# Designing a nanobody against a KTSC domain-containing protein

A glutamate on a helix, salt-bridged to a lysine of the starting nanobody, is the most distinctive residue of this site. It belongs to a KTSC domain-containing protein from Pseudomonadaceae, of which the sequence here may be a single domain. All structures and binding effects below come from a predictive model, not from laboratory measurement.

Target: MKRVAVTSRSLRELGYDPDEQALEVLFHNGSLYRYEKVPADVVQALLEADSLGRYFNQIFKPHHYRYRRLE

Starting nanobody: QVQLVESGGGLVRTGGSLRLSCAASGSANEADVIKWYRQAPGLQREWIATIALITMKMYASSVEGRFTGSRENEETVYLYLNNLEPEDTAVYYCEVWQNQYMESYWGQGTQVTVSS

Folding the sequences together gives this model.
């Protein structure tokens, strides 16, 4: 999956696979997570948030998408 | 700062096709969220498409299946309009949201006119 660099204190890169609805999140600490079944409108809201990191922790994570650590 | 110029509008018959382009200059990058809107005379501006993260594309139900967005590079985005109908007549705008600067930028619009 191709990832794009983003501007955030905690998030380094984001990538999205629309066929699988999978979101990859690379953190600045080097950890890489894959979240499953993430609707595209959720990803759009994250990208347009005032703070990607705050939105991720306060809105995205509490939805409890299934995920696994890749690295 | 990003400056946007839309182009590719024109007069076309029902069933025809057009390719709109949105050319960005300045500090555009791959993380930008690109959106297409249109505004017909006397109506509110309507969201029709979002393109983000290179691969993510979303469409309003009114245009899904007929319109396709693509991003060629950091500076150029296309919107392909197929099977056009008179109700698609509007000024078409692109918007770029840049999270890096917490700003959105708009083009001046390009007119699409679909005759019956």
């Amino acid at each position: 999956m191709k990832r794009v660099a983003v501007t955030s204190r905690s998030l380094r890169e984001l990538g999205y696979d629309p066929d699988e609805q999978a979101l990859e999140v690379l953190f600045h600490n080097g950890s890489l997570y894959r979240y499953e079944k993430v609707p595209a409108d959720v990803v759009q809201a994250l990208l347009e948030a005032d703070s990607l990191g705050r939105y991720f922790n306060q809105i995205f994570k509490p939805h409890h998408y299934r995920y696994r650590r890749l690295e | 700062q990003v400056q946007l110029v839309e182009s590719g509008g024109g007069l076309v018959r029902t069933g025809g096709s057009l390719r709109l382009s949105c050319a960005a200059s300045g500090s555009a990058n791959e993380a930008d969220v690109i959106k297409w809107y249109r505004q017909a005379p006397g109506l509110q501006r309507e969201w029709i498409a979002t393109i983000a993260l290179i691969t993510m594309k979303m469409y309003a139900s009114s245009v899904e299946g007929r319109f396709t967005g693509s991003r060629e590079n950091e500076e150029t985005v296309y919107l392909y309009l197929n099977n056009l109908e008179p109700e698609d007549t509007a000024v078409y705008y692109c918007e770029v949201w840049q999270n890096q600067y917490m700003e959105s930028y708009w083009g001046q619009g390009t007119q699409v006119t679909v005759s019956s």

Numbering is sequential along each chain and follows no antibody scheme. The binder's CDR1 meets target V4, L47 and E48, the glutamate in question. CDR2 spans the helical stretch from A40 to L47, strand residues L14 and Y16, and loop residues K2, V4 and P18. CDR3 reaches L47 through D50, and L52. Each trial edits the incumbent, the best design so far.

## Trial 1: T50H

Binder T50, in CDR2, rests against target Q44 and hydrogen-bonds to it. Histidine is predicted to weaken binding greatly. The model cannot place the variant reliably, perhaps because the ring is too large for the space beside the helix.

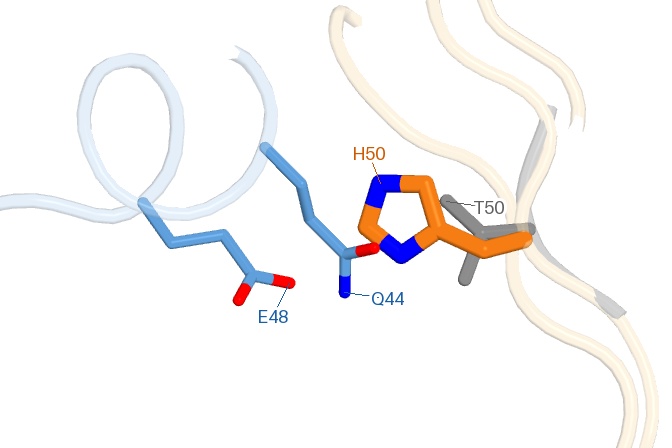
T50H overlaid on the incumbent's pose near target Q44 and E48, with the old side chain gray, the new one orange and target residues blue. Each close-up shows one of several predicted models, with close polar atoms joined by dashes; the text goes by what most predictions agree on, which may be fewer bonds.

## Trial 2: V33Y

Binder V33, in CDR1, lies against target L47 and E48. With tyrosine, predicted affinity decreases sharply. No dependable pose emerges, and a bulky aromatic may simply hold the surfaces apart.

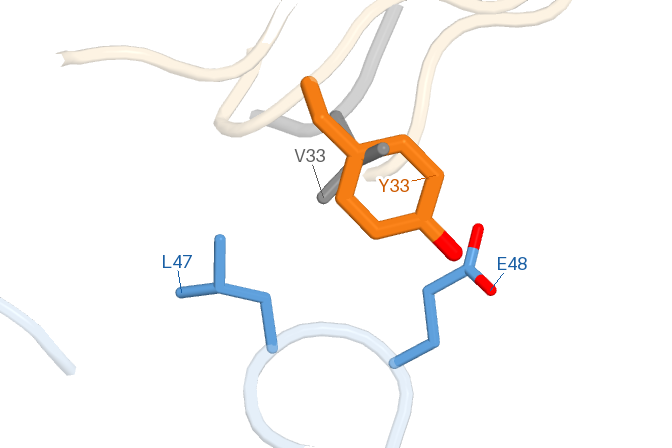
V33Y overlaid on the incumbent's pose, with target L47 and E48.

## Trial 3: N99Y

Binder N99, in CDR3, hydrogen-bonds to the backbone of target A49 and contacts L52. Tyrosine is predicted to be very damaging. The binding mode becomes uncertain, plausibly because a rigid ring cannot fit the way a slim amide does.

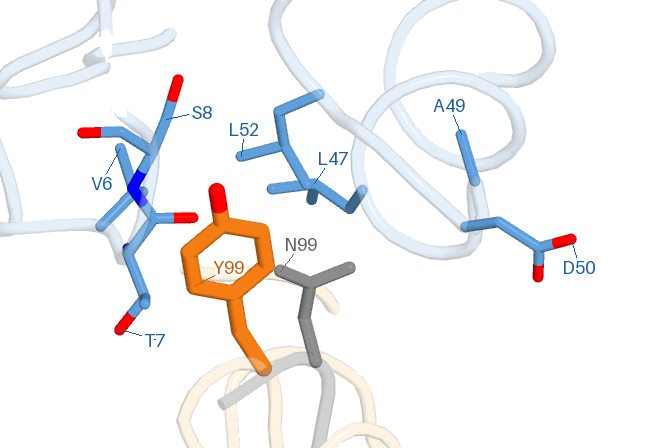
N99Y overlaid on the incumbent's pose, near target T7, A49 and L52.

## Trial 4: T50I

Isoleucine keeps the branching of binder T50 but removes the hydroxyl available to target Q44. The variant is less likely to bind, by the model. Its pose is unresolved; extra bulk, lost polarity or both could be responsible.

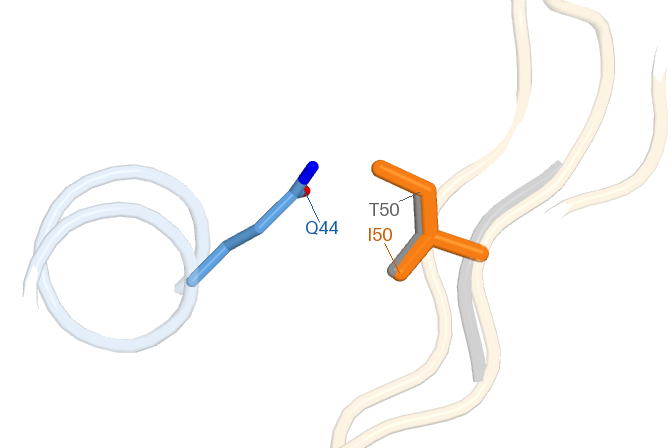
T50I overlaid on the incumbent's pose, beside target Q44.

## Trial 5: W97L

Binder W97, in CDR3, hydrogen-bonds to the backbone of target L47 and leans on E48. Leucine is predicted to weaken binding severely. The model settles on no clear complex, probably because leucine supplies neither the indole's NH donor nor its broad face.

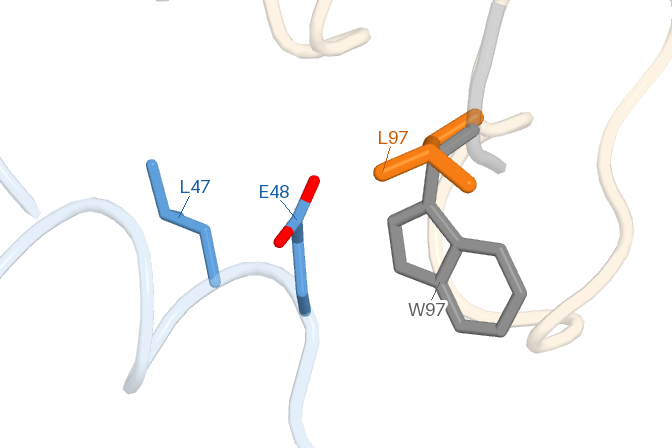
W97L overlaid on the incumbent's pose, with target L47 and E48.

## Trial 6: K35V

Binder K35, in CDR1, forms the salt bridge with target E48. Valine brings a large decrease in predicted affinity. The docking is no longer trustworthy, and a short, neutral side chain would leave the glutamate without its partner.

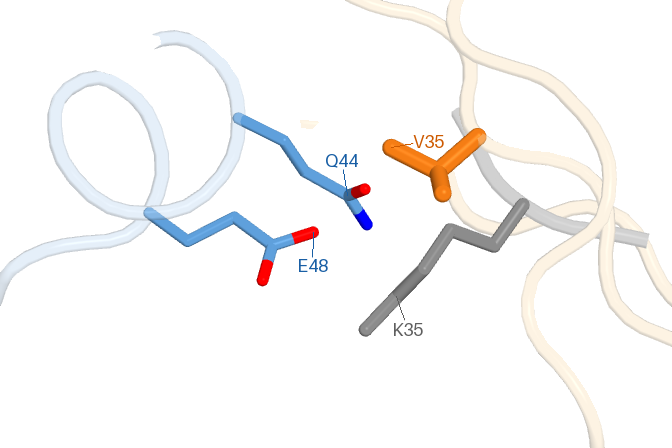
K35V, with target Q44 and E48.

## Trial 7: N99Q

Glutamine lengthens binder N99, which touches target A49 and L52, by a methylene. The edit is predicted to strengthen binding greatly and joins the incumbent. Q99 keeps the L52 contact but hydrogen-bonds to the backbone of target T7 instead of A49, and both Q99 and binder Q100 now rest against T7. The longer amide apparently reaches a better partner without tyrosine's bulk.

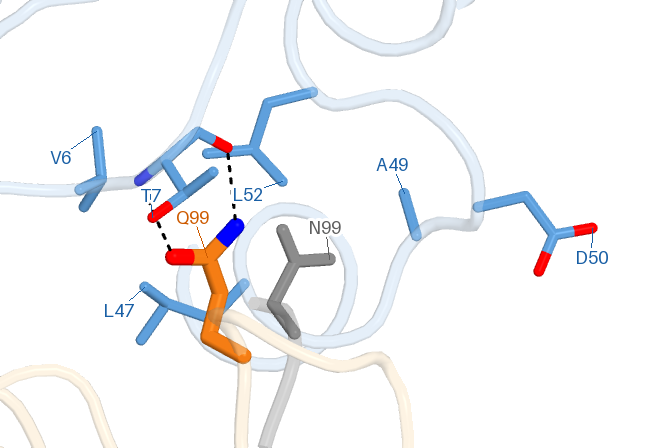
N99Q, with target residues including T7, A49 and L52.

## Trial 8: N29I

Binder N29, in CDR1, only grazes target A5. With isoleucine, the design is far less likely to bind, by the model. I29 makes no persistent target contact, and so slight a change hardly explains the loss. An exposed hydrophobe or an altered loop shape might.

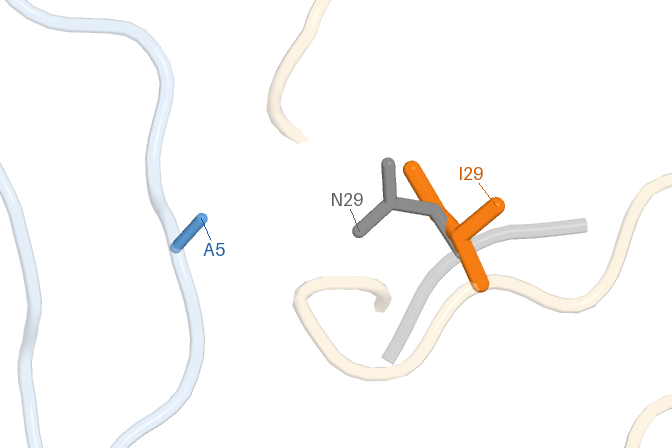
N29I, near target A5.

## Trial 9: M58N

Binder M58, in CDR2, lies along target A40, D41 and Q44. Asparagine is predicted to be highly damaging. The model finds no reliable arrangement, suggesting that a short polar group cannot replace methionine's flexible, nonpolar cover over the helix.

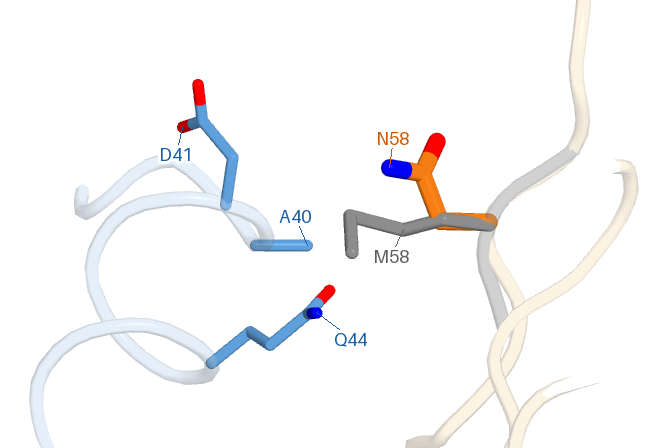
M58N overlaid on the incumbent's pose, with target A40, D41 and Q44.

## Trial 10: I54F

Binder I54, in CDR2, sits against target K2 and V4. With phenylalanine, predicted affinity increases, and the edit is carried forward. F54 meets the same residues, probably covering the valine and the lysine's aliphatic stem more fully. Binder L53 gains contact with target G15, while Q100 leaves target T7 and T50 loses its hydrogen bond to Q44. That bond therefore seems dispensable.

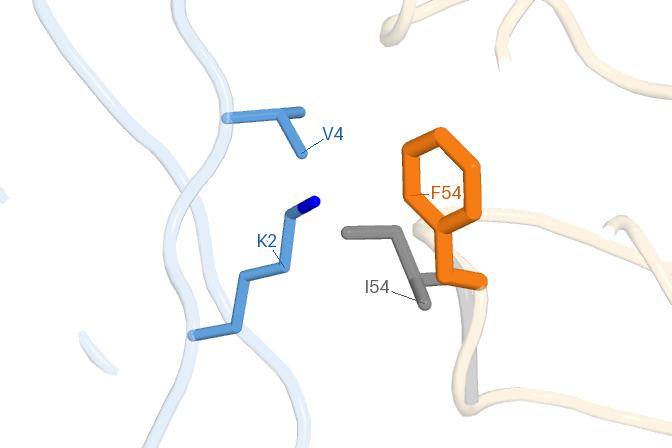
I54F, with target K2 and V4.

## Trial 11: D32L

Binder D32, in CDR1, has no lasting contact with the target. Leucine is predicted to weaken binding substantially. L32 does reach target V4, V6 and L47, but binder E30 loses a salt bridge that it makes with K2 in the incumbent. Binder T50 also parts from target Q44, and L53 from G15. The new hydrophobic contacts may come at the price of displacing a better fit.

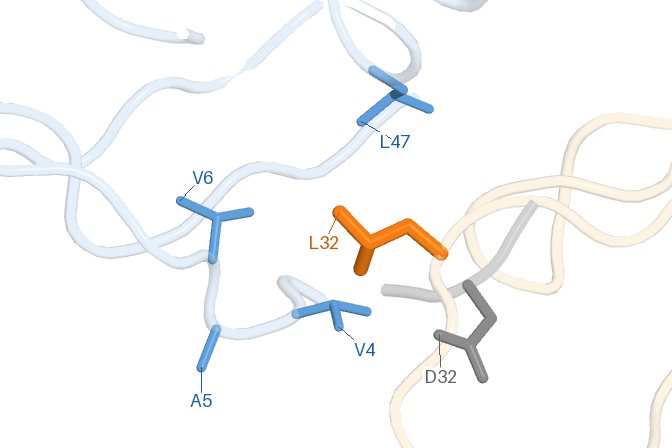
D32L, with target V4, A5, V6 and L47.

## Trial 12: T50R

Binder T50 still touches target Q44, now without a hydrogen bond. Arginine lowers predicted affinity steeply and leaves the pose in doubt. Every replacement tried here is larger than threonine, so limited room is the simplest shared explanation.

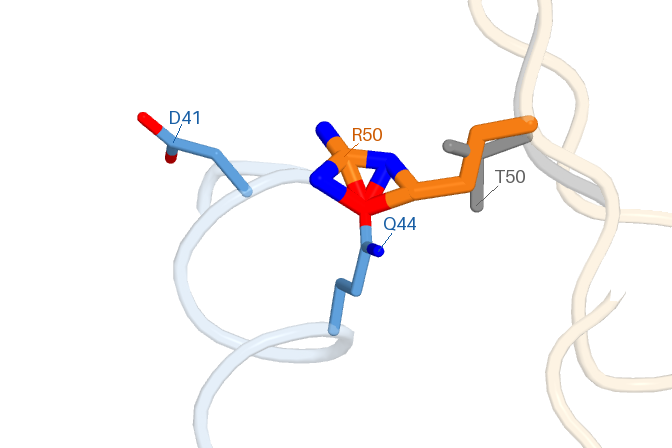
T50R, with target D41 and Q44.

## Trial 13: K35T

Threonine puts a small polar group in place of binder K35, the partner of target E48. This is predicted to be damaging. The salt bridge disappears and T35 merely brushes target Q44. Together with valine, this suggests that the position needs reach and positive charge.

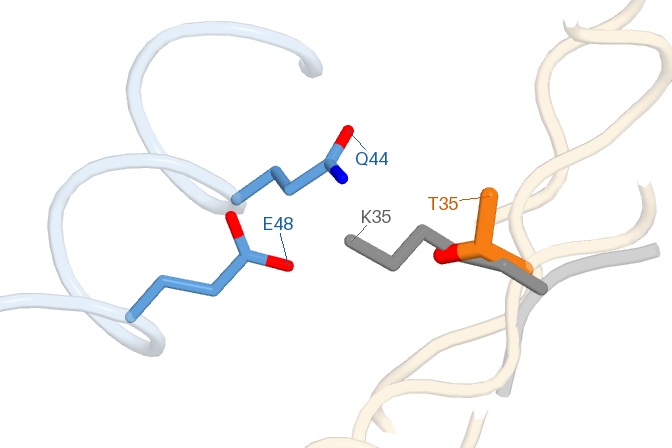
K35T, with target Q44 and E48.

## Trial 14: V33A

In the incumbent, binder V33 rests on target L47. Alanine makes the design much less likely to bind, by the model. A33 only skims target E48. Although binder Q99 picks up target V6, W97 loses its hydrogen bond to L47 and L53 loses G15. Valine seems to fill a space that alanine leaves hollow and tyrosine overfills.

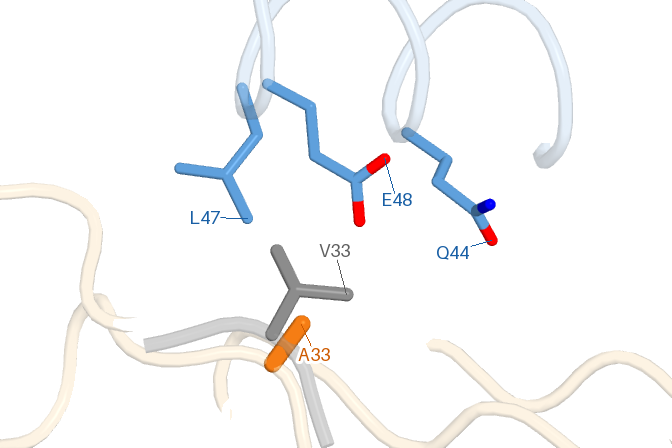
V33A, with target Q44, L47 and E48.

## Trial 15: N29D

Aspartate adds a negative charge to binder N29, which lightly touches target A5, while preserving its shape. The edit is predicted to be advantageous and enters the incumbent. D29 touches A5 just as lightly, so contacts do not explain the gain. Long-range electrostatics or loop conformation could, and either might also account for isoleucine's result.

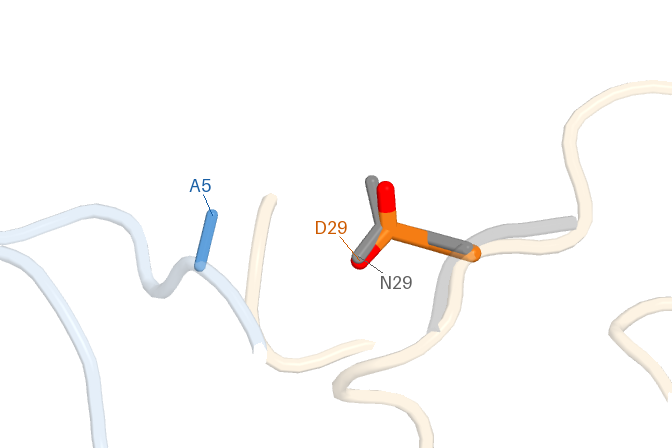
N29D, near target A5.

## Trial 16: F54L

Binder F54 covers target K2 and V4. With leucine, predicted affinity decreases. L54 retains both partners and binder Q99 gains target V6, but the E30 salt bridge to target K2 and the L53 contact with G15 are lost. Phenylalanine outperforms both aliphatic residues, perhaps because its ring also seats the neighboring side chains.

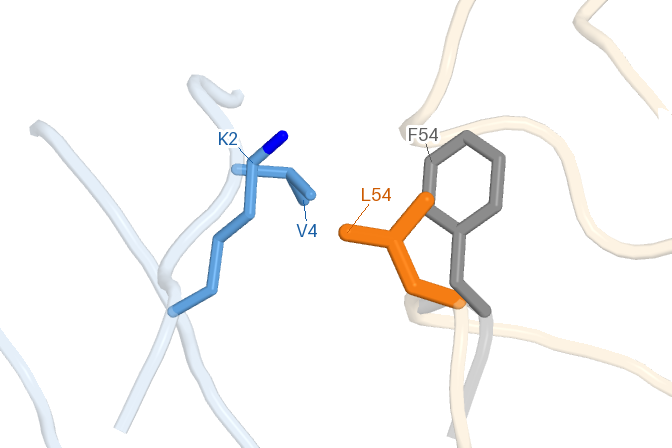
F54L, with target K2 and V4.

## Trial 17: W97Q

Glutamine offers another hydrogen-bond donor in place of binder W97, which engages the backbone of target L47 and touches E48. It is predicted to weaken binding greatly, and no credible pose results. Since neither leucine's hydrophobicity nor glutamine's donor suffices, the indole's combination of size, shape and NH probably matters.

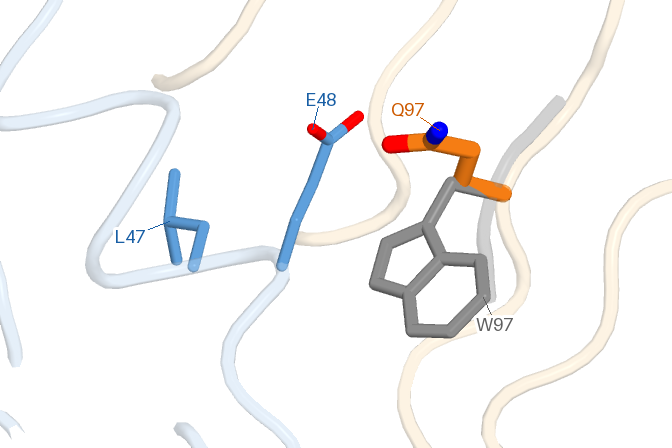
W97Q overlaid on the incumbent's pose, with target L47 and E48.

## Trial 18: L53I

Binder L53, in CDR2, nestles against target L14, G15 and L47. Its isomer isoleucine is predicted to be severely damaging. The model cannot position this variant with any assurance. Branching closer to the backbone may spoil a tight fit.

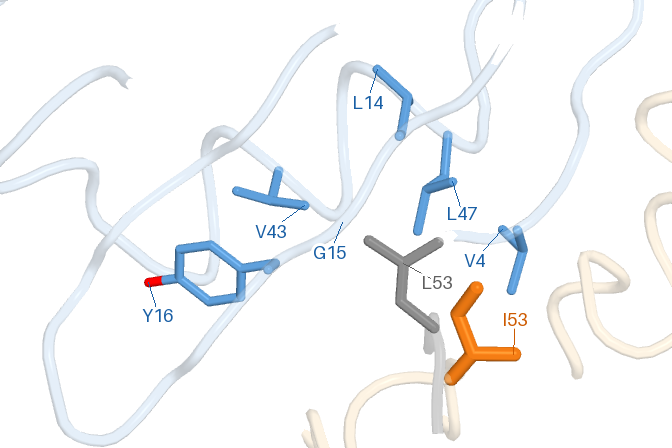
L53I overlaid on the incumbent's pose, among target residues including L14, G15 and L47.

## Trial 19: E30Q

Binder E30, in CDR1, pairs with target K2 and contacts V4. Glutamine causes a large decrease in predicted affinity. Q30 keeps V4 but lacks the salt bridge, and binder L53 loses target L14 and G15, although Q100 regains T7. The side chains are nearly the same shape, which points to charge as the cause.

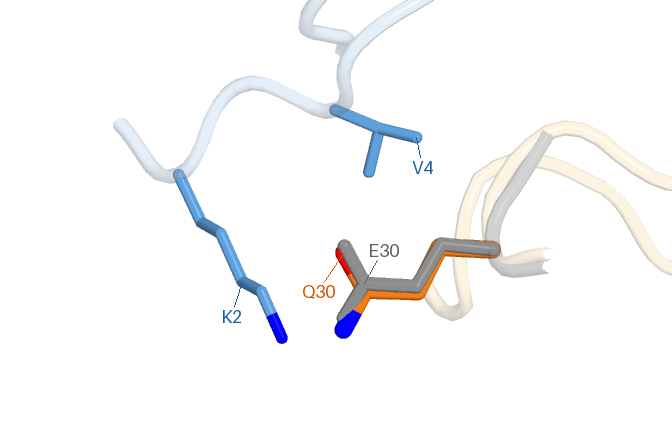
E30Q, with target K2 and V4.

## The final design

The best design carries N99Q, I54F and N29D. It is predicted to bind far more strongly than the starting nanobody, and the model is confident in its interface.

Final sequence: QVQLVESGGGLVRTGGSLRLSCAASGSADEADVIKWYRQAPGLQREWIATIALFTMKMYASSVEGRFTGSRENEETVYLYLNNLEPEDTAVYYCEVWQQQYMESYWGQGTQVTVSS

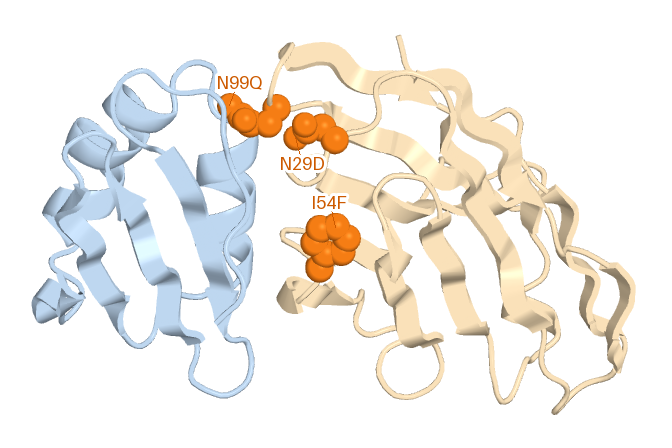
The final complex, with the target pale blue, the binder pale orange and side chains that differ from the start as orange spheres.

## What this target wants

The predictions favor complementary charges: binder K35 for target E48, and binder E30 for target K2. Between them, they favor closely fitted nonpolar residues, with V33 on target L47, L53 against target L14, G15 and L47, and an aromatic F54 over target K2 and V4. Along the helix, they prefer a small T50 beside target Q44 and a long, nonpolar M58.

The target's backbone offers hydrogen bonds as well, at L47 for binder W97 and at T7 for binder Q99. Binder T55 bonds to the backbone of target Y16, M56 contacts Y16, A40 and Q44, and M102 touches D50, but these positions remain untested. At peripheral binder position 29, the model prefers aspartate.

The predictions argue against enlarging binder position 50, resizing 33, moving the branch at 53, replacing W97, placing tyrosine at 99 or removing either salt bridge. They also disfavor the hydrophobes tried at 29 and 32, even when these add contacts with the target.